Interviewer: The target is a bacterial BrnT family toxin, with this sequence: MLFEWDELKNLRNVQKHGISFEDAARIFEQPALTYFDRGGPYGEDRYIAIGFVGGTLATVVFVQRGEQLTRIISARKATRQEERQYERGY

The starting minibinder is: HLETLLRILEQQLALIREPTPQNIRIARFMLRQAEEAVREAAEQVRREPTEENVRLYEAIVEIARQIRERLEELEQ

A model of the two together, with the target as the first chain:
Amino acid sequence: MLFEWDELKNLRNVQKHGISFEDAARIFEQPALTYFDRGGPYGEDRYIAIGFVGGTLATVVFVQRGEQLTRIISARKATRQEERQYERGY
Amino acid sequence: HLETLLRILEQQLALIREPTPQNIRIARFMLRQAEEAVREAAEQVRREPTEENVRLYEAIVEIARQIRERLEELEQ
């Protein structure tokens, strides 16, 4: 699996959320709760993964570009509601 | 949309191996997604019975079967 991102967005994400997109990519190394983001921009199929990045439960928004390329859009710590989703599996 | 979901489900299924409570919950979530995708793909075939749509439908049915089988294994 290969990853890409906008480097300026990566830097902003570190400043705002303390998570680099390099680290966020590790969410795909373990099972994660992954679902379609119905609220995403028109013409773009965004997905949301809730899972662990190291010891932190995180939420990563991404777009799949072909079979092997994943574009990371944003990453942050999971909210309390997202933690409950992860624990229940829905 | 459906093609992307199929790839995501295949990737996630490859990671789900140990019978942990969390893996069981994730597998159940995946099965619900796959079953919904089967219905959506079936509707797509009914509207537009192309070879591509039929192949997509068949692939989604197969991944749903694999997820169900894995879930049964995990719950033993």

Designer: All structures and outcomes here are computed, and no experiment backs any statement about binding.

Interviewer: How does the binder fare with H1Q+Q22E+F29M?

Designer: His1 touches the target's Phe36 and makes a backbone hydrogen bond with its Tyr47. Gln22 rests against the target's Tyr86 and bonds to its backbone, while Phe29 lies among target residues Leu33, Tyr35, Gly89 and Tyr90. The variant is a large predicted loss, with no reliable placement on the target. Losing the aromatic ring or putting an acid near the target's Glu87 could matter, but the changes can't be separated.

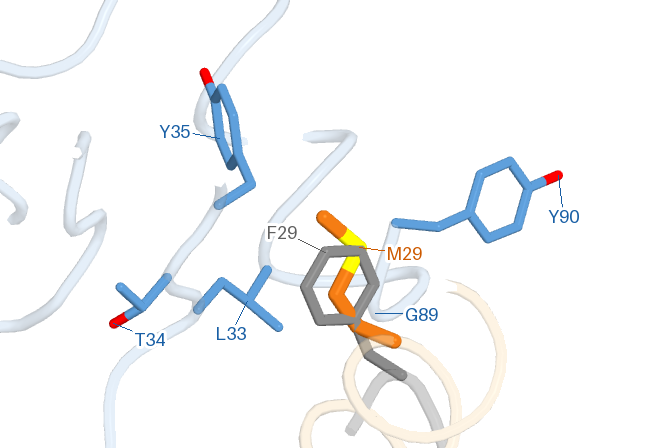
F29M beside the target's Leu33, Tyr35, Gly89 and Tyr90, with the old side chain gray, the new one orange and target residues blue. The close-ups each come from a single predicted structure, whose polar contacts are dashed; only those that persist from model to model count as bonds in the text.

Interviewer: What about F29L alone?

Designer: It replaces that same ring, in the binder's second helix, with a smaller hydrophobic side chain. This is expected to hurt, and the binding geometry becomes uncertain. Leucine probably can't cover the patch between the target's Leu33 and its tyrosines as a broad, flat ring does.

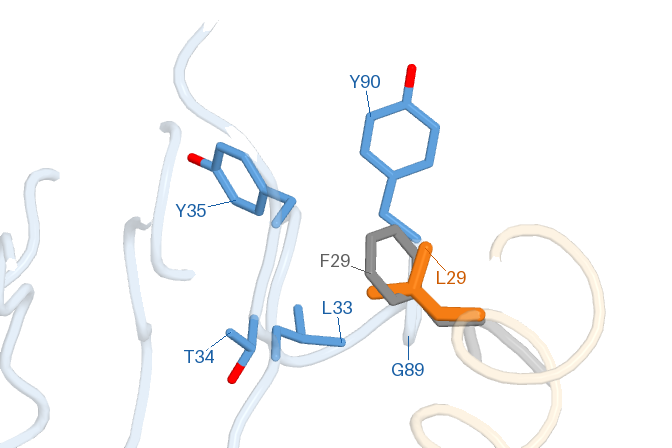
F29L with the target's Leu33, Tyr35, Gly89 and Tyr90.

Interviewer: And H1E+L15A+Q22D?

Designer: His1 and Gln22 become acids, and Leu15, which lies against the target's Glu29, Gln30 and Pro31, shrinks to alanine. This is a much poorer predicted binder, without a dependable docking position. Alanine may leave a gap, and the acids may be repelled by the target's nearby Asp45 and Glu87, though no one change can be blamed.

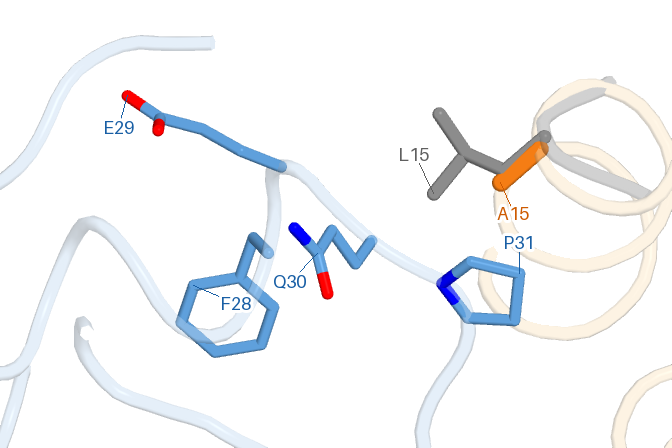
L15A, laid onto the earlier design's pose, with target residues Phe28 to Pro31.

Interviewer: What does Q12L do?

Designer: Gln12, in the first helix, hydrogen-bonds to the backbone of the target's Ala32. Leucine there is predicted to be very damaging, and the complex can't be modelled with confidence. It has no polar group to offer, so it likely leaves that piece of target backbone covered but without a partner.

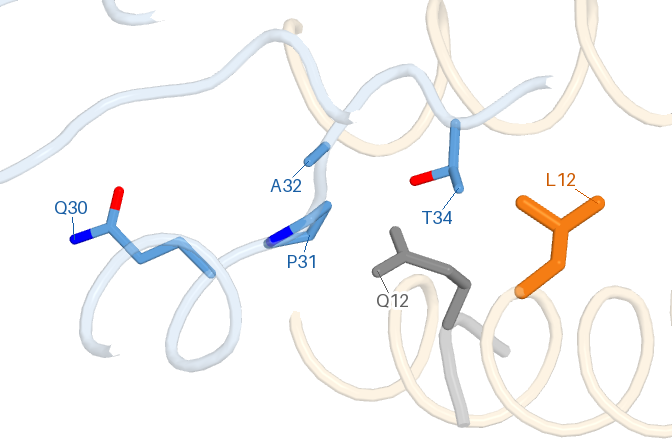
Q12L, laid onto the earlier design's pose, near the target's Pro31, Ala32 and Thr34.

Interviewer: How does N23Y+R25K+I26Y turn out?

Designer: All are in the second helix. Asn23 only grazes the target's Pro31, Arg25 contacts its Glu87 and Arg88 and bonds to the Glu87 backbone, and Ile26 sits against its Pro31 and Ala32. The result is a predicted loss, with the binder's position in doubt. The tyrosines could crowd the loop around Pro31, but their effect is mixed with the lysine's.

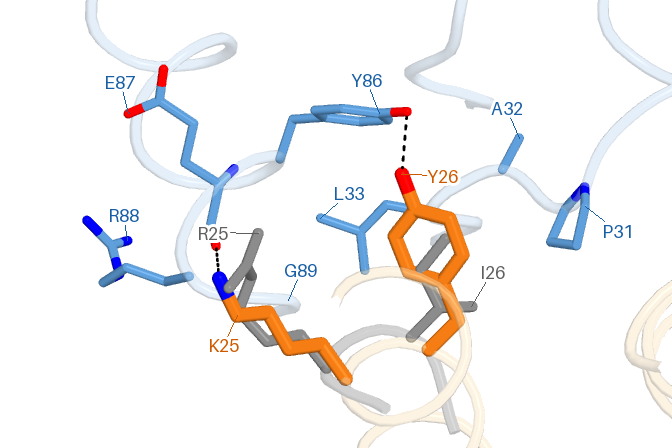
I26Y and R25K with the target's Pro31, Ala32, Glu87 and Arg88.

Interviewer: What happens with just I26M?

Designer: The isoleucine against the target's Pro31 and Ala32 gives way to a longer, unbranched chain. That makes a poorer predicted binder, again with no trustworthy arrangement. Taken with the tyrosine variant, it suggests that this spot prefers a compact hydrophobic shape.

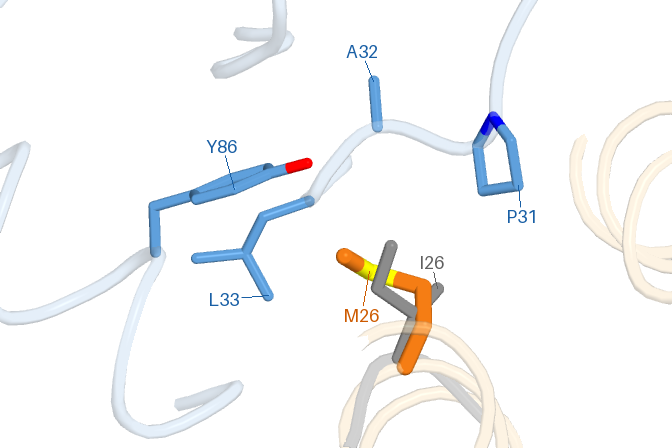
I26M beside the target's Pro31, Ala32 and Leu33.

Interviewer: And Q12N?

Designer: It shortens the side chain that bonds to the target's Ala32 backbone while keeping the amide. It is expected to hurt, though less than leucine, and leaves the docking unresolved. The bond probably needs both a polar tip and glutamine's reach.

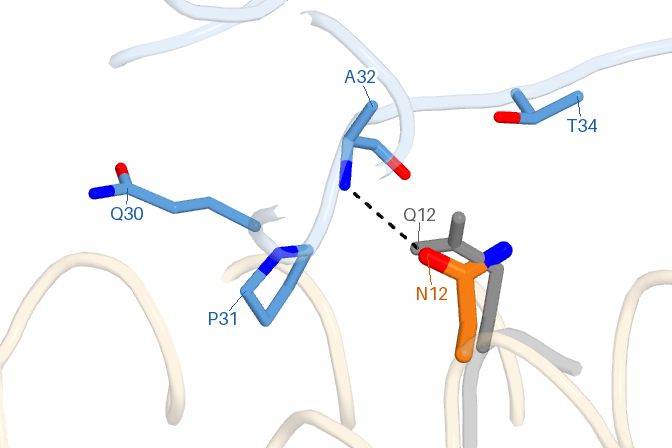
Q12N near the target's Pro31, Ala32 and Thr34.

Interviewer: What comes of L15F?

Designer: It puts a ring where leucine meets the target's Glu29, Gln30 and Pro31. The predicted loss is large, and no convincing complex emerges. Phenylalanine may be too bulky here. Since the alanine-containing variant also loses, a medium-sized side chain seems the best fit.

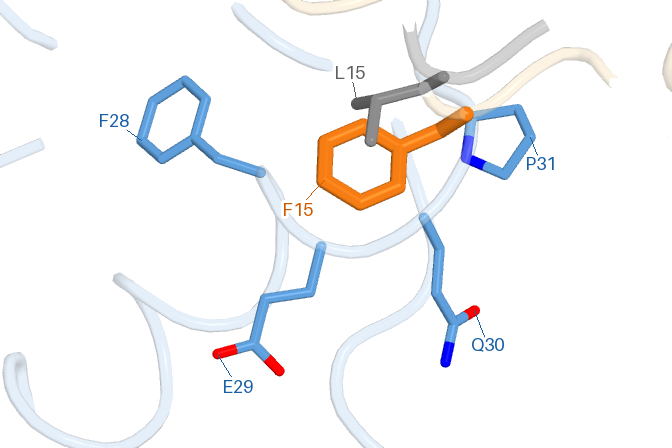
L15F with target residues Phe28 to Pro31.

Interviewer: Suppose it comes as L15F+Q22M+R25Q?

Designer: That also replaces the residues bonding to the backbone of the target's Tyr86 and Glu87. The combination is predicted to be very damaging, with no reliable placement. L15F alone already gives a large loss, so we learn little about the other changes, except that they don't rescue it.

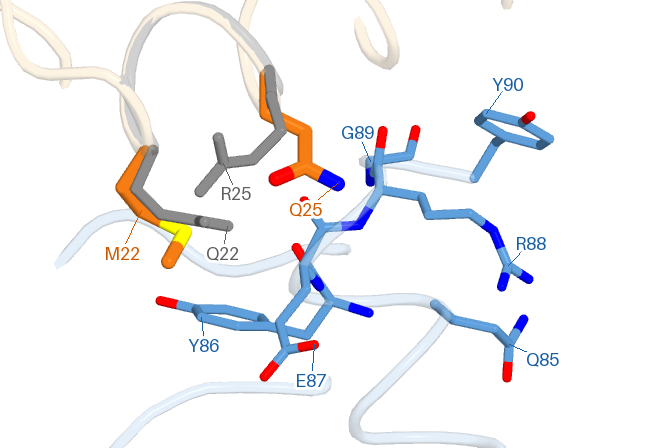
R25Q and Q22M, laid onto the earlier design's pose, with the target's Tyr86, Glu87 and Arg88.

Interviewer: What about N23H?

Designer: The starting design is still the running best, and its Asn23 hardly reaches the target's Pro31. Histidine brings a large predicted gain, and this variant becomes the running best. His23 now sits against Pro31. Aromatic rings often pair well with proline, so a small one plausibly completes the cover that the binder's Leu15, Ile16 and Ile26 provide. The earlier tyrosine came with other changes, so whether a larger ring could serve remains open.

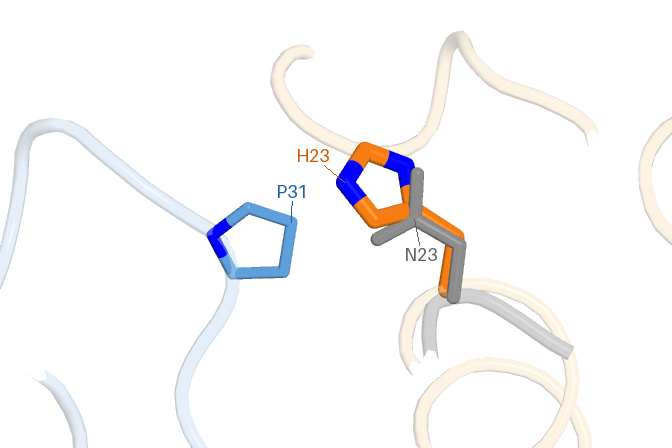
N23H beside the target's Pro31.

Interviewer: With His23 in place, what does R25F do?

Designer: Arg25 here touches the target's Glu87, Arg88 and Gly89, still bonding to the Glu87 backbone. The variant is a much poorer predicted binder. It docks differently, with Phe25 against the target's Tyr47, Phe62 and Gln64, a patch the first helix otherwise occupies. Phenylalanine can't make the original bond, and its exposed ring may favor a competing arrangement.

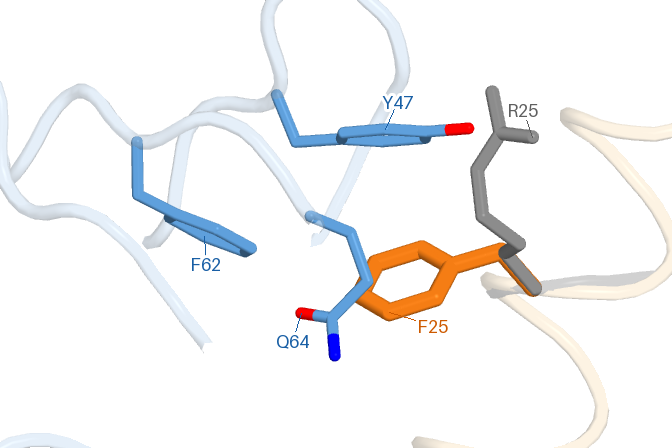
R25F, with the old binder laid onto the new pose, beside the target's Tyr47, Phe62 and Gln64.

Interviewer: How about L5F+R25K+V54R?

Designer: Leu5, in the first helix, just brushes the target's Tyr47. Arg25 has the contacts I described, and Val54, in the third helix, has no consistent contact with the target. Together the changes are predicted to be advantageous, and all carry forward into the running best.

Phe5 now lies against Tyr47, and the binder's Ile8 picks up the target's Gln64. Lys25 keeps the bond to the Glu87 backbone without arginine's other contacts, and Arg54 stays clear of the target. The added aromatic contact is a plausible cause, but it isn't isolated. R25K has now appeared in both a loss and a gain, so its own effect is unknown.

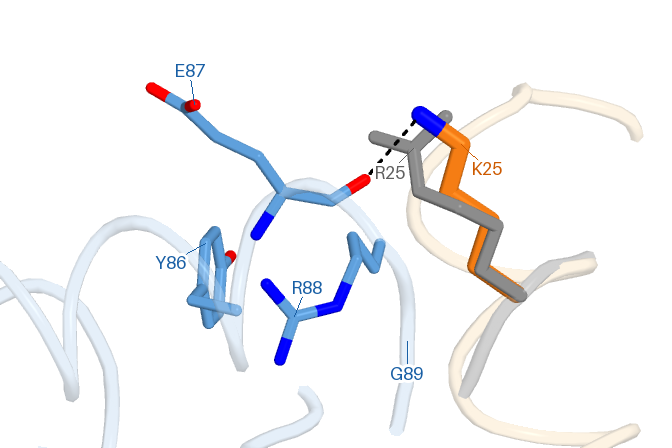
R25K with target residues Tyr86 to Gly89.

Interviewer: What is the effect of T4S?

Designer: Thr4, early in the first helix, rests against the target's Tyr47 and Gln64. Serine is expected to help, and it joins the running best. Ser4 trades those contacts for a hydrogen bond to Tyr47. Both residues carry a hydroxyl, so removing the methyl group may let it find a better angle.

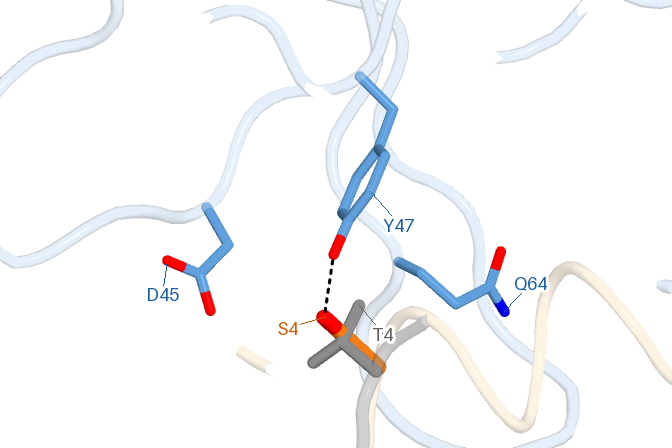
T4S with the target's Asp45, Tyr47 and Gln64.

Interviewer: And R32K?

Designer: Arg32, in the second helix, bonds to the backbone of Gly89 near the target's C-terminus. Lysine is predicted to be tolerated, with no real difference, so the running best stays. Lys32 makes no lasting contact, which suggests that the bond contributes little.

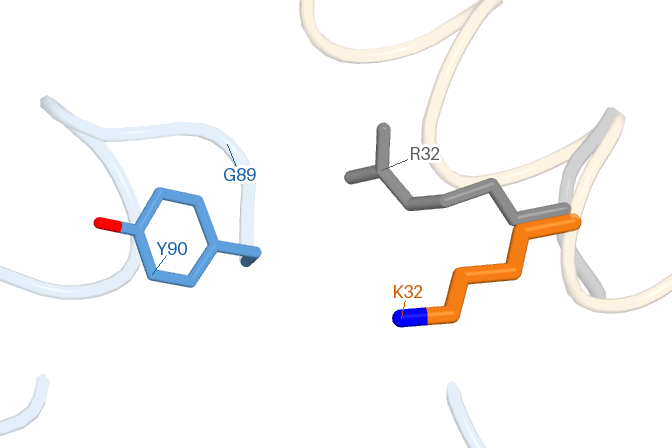
R32K near the target's Gly89 and Tyr90.

Interviewer: What if the charge is reversed, with R32E?

Designer: An acid now replaces the arginine that reaches the target's Gly89. Predicted binding is essentially unchanged, and Arg32 is retained. Glu32 doesn't engage the target either. This position is probably exposed enough to solvent that either charge will do.

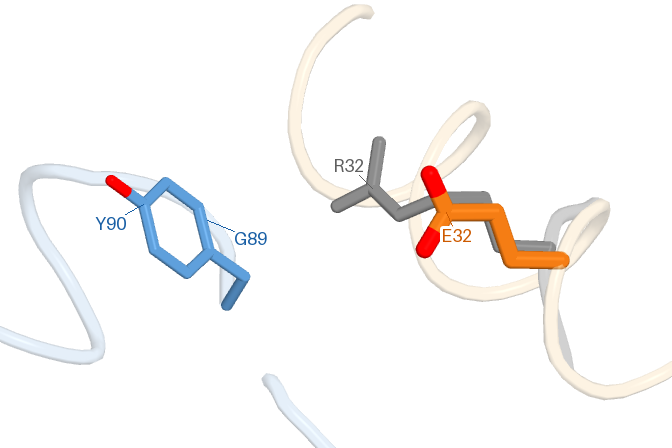
R32E near the target's Gly89 and Tyr90.

Interviewer: How does Q11R fare?

Designer: In the running best, Gln11 of the first helix touches the target's Met1 and bonds to the backbone of its Glu67. The change is predicted to be neutral and isn't kept. Arg11 still touches Met1 and bonds instead to the target's Gln64 and Thr70, while the binder's Arg7 loses its salt bridge to Glu67. The new interactions may simply offset the lost ones.

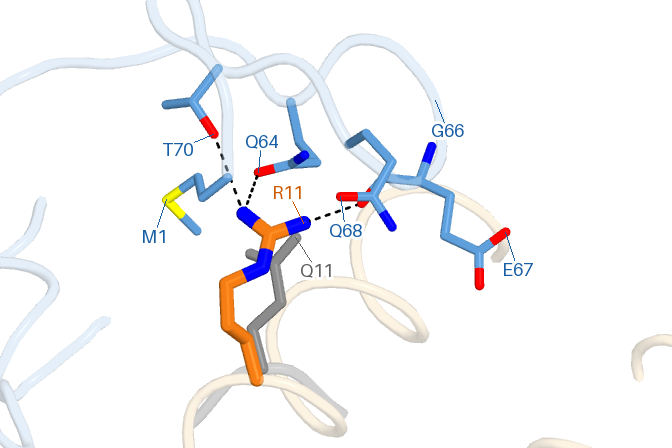
Q11R with the target's Met1, Gln64, Glu67 and Thr70.

Interviewer: What about Q22V+F29T+R32M?

Designer: Gln22 now bonds to the target's Tyr86 and lies against it, Phe29 fills the patch around its Leu33, and Arg32 reaches its Gly89. The variant is a predicted loss. Val22 keeps touching Tyr86 but can't bond to it. Thr29 retains Leu33 and bonds to the Gly89 backbone, yet loses Tyr35 and Tyr90, and Met32 makes no persistent contact. New contacts from the binder's Ser4 to Tyr47 and Gln12 to Ala32 don't compensate. Given the single changes at 29 and 32, I suspect the missing ring, though Val22 may contribute.

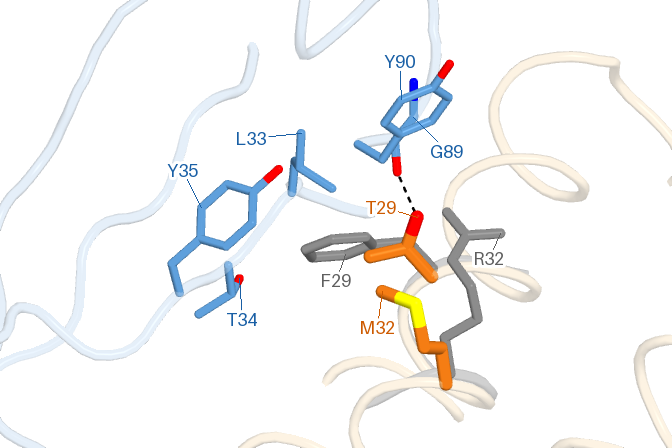
F29T and R32M with the target's Leu33, Tyr35, Gly89 and Tyr90.

Interviewer: Which design is best overall?

Designer: The one carrying T4S+L5F+N23H+R25K+V54R. It is a much better predicted binder than the start, with a confidently modelled interface. Its sequence is: HLESFLRILEQQLALIREPTPQHIKIARFMLRQAEEAVREAAEQVRREPTEENRRLYEAIVEIARQIRERLEELEQ

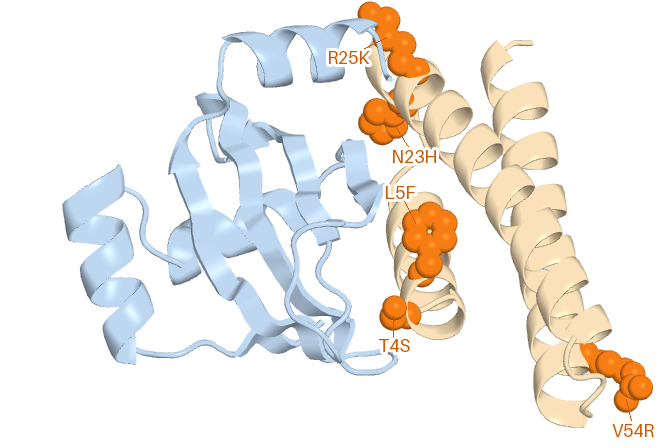
The whole final complex, with the target pale blue, the binder pale orange and the side chains that differ from the start as orange spheres.

Interviewer: So what does this target want from a binder?

Designer: The predictions favor closely fitted side chains on the first two helices. Around the target's Pro31, that means leucine at binder position 15, isoleucine at 26 and a small ring, histidine, at 23. The patch formed by the target's Leu33, Tyr35 and Tyr90 favors phenylalanine at 29, and its Ala32 backbone favors glutamine at 12.

Near the target's Tyr47, a small hydroxyl at binder position 4 is favored, beside Ile8 and possibly helped by Phe5. Glutamine at 22 and lysine or arginine at 25 supply hydrogen bonds to the target's Tyr86 and Glu87, although the evidence for 22 comes only from combined changes. Position 32 accepts either charge, and 11 accepts glutamine or arginine.

The predictions argue against a shorter or nonpolar residue at 12, phenylalanine at 15 or 25, a longer chain at 26, and giving up the ring at 29.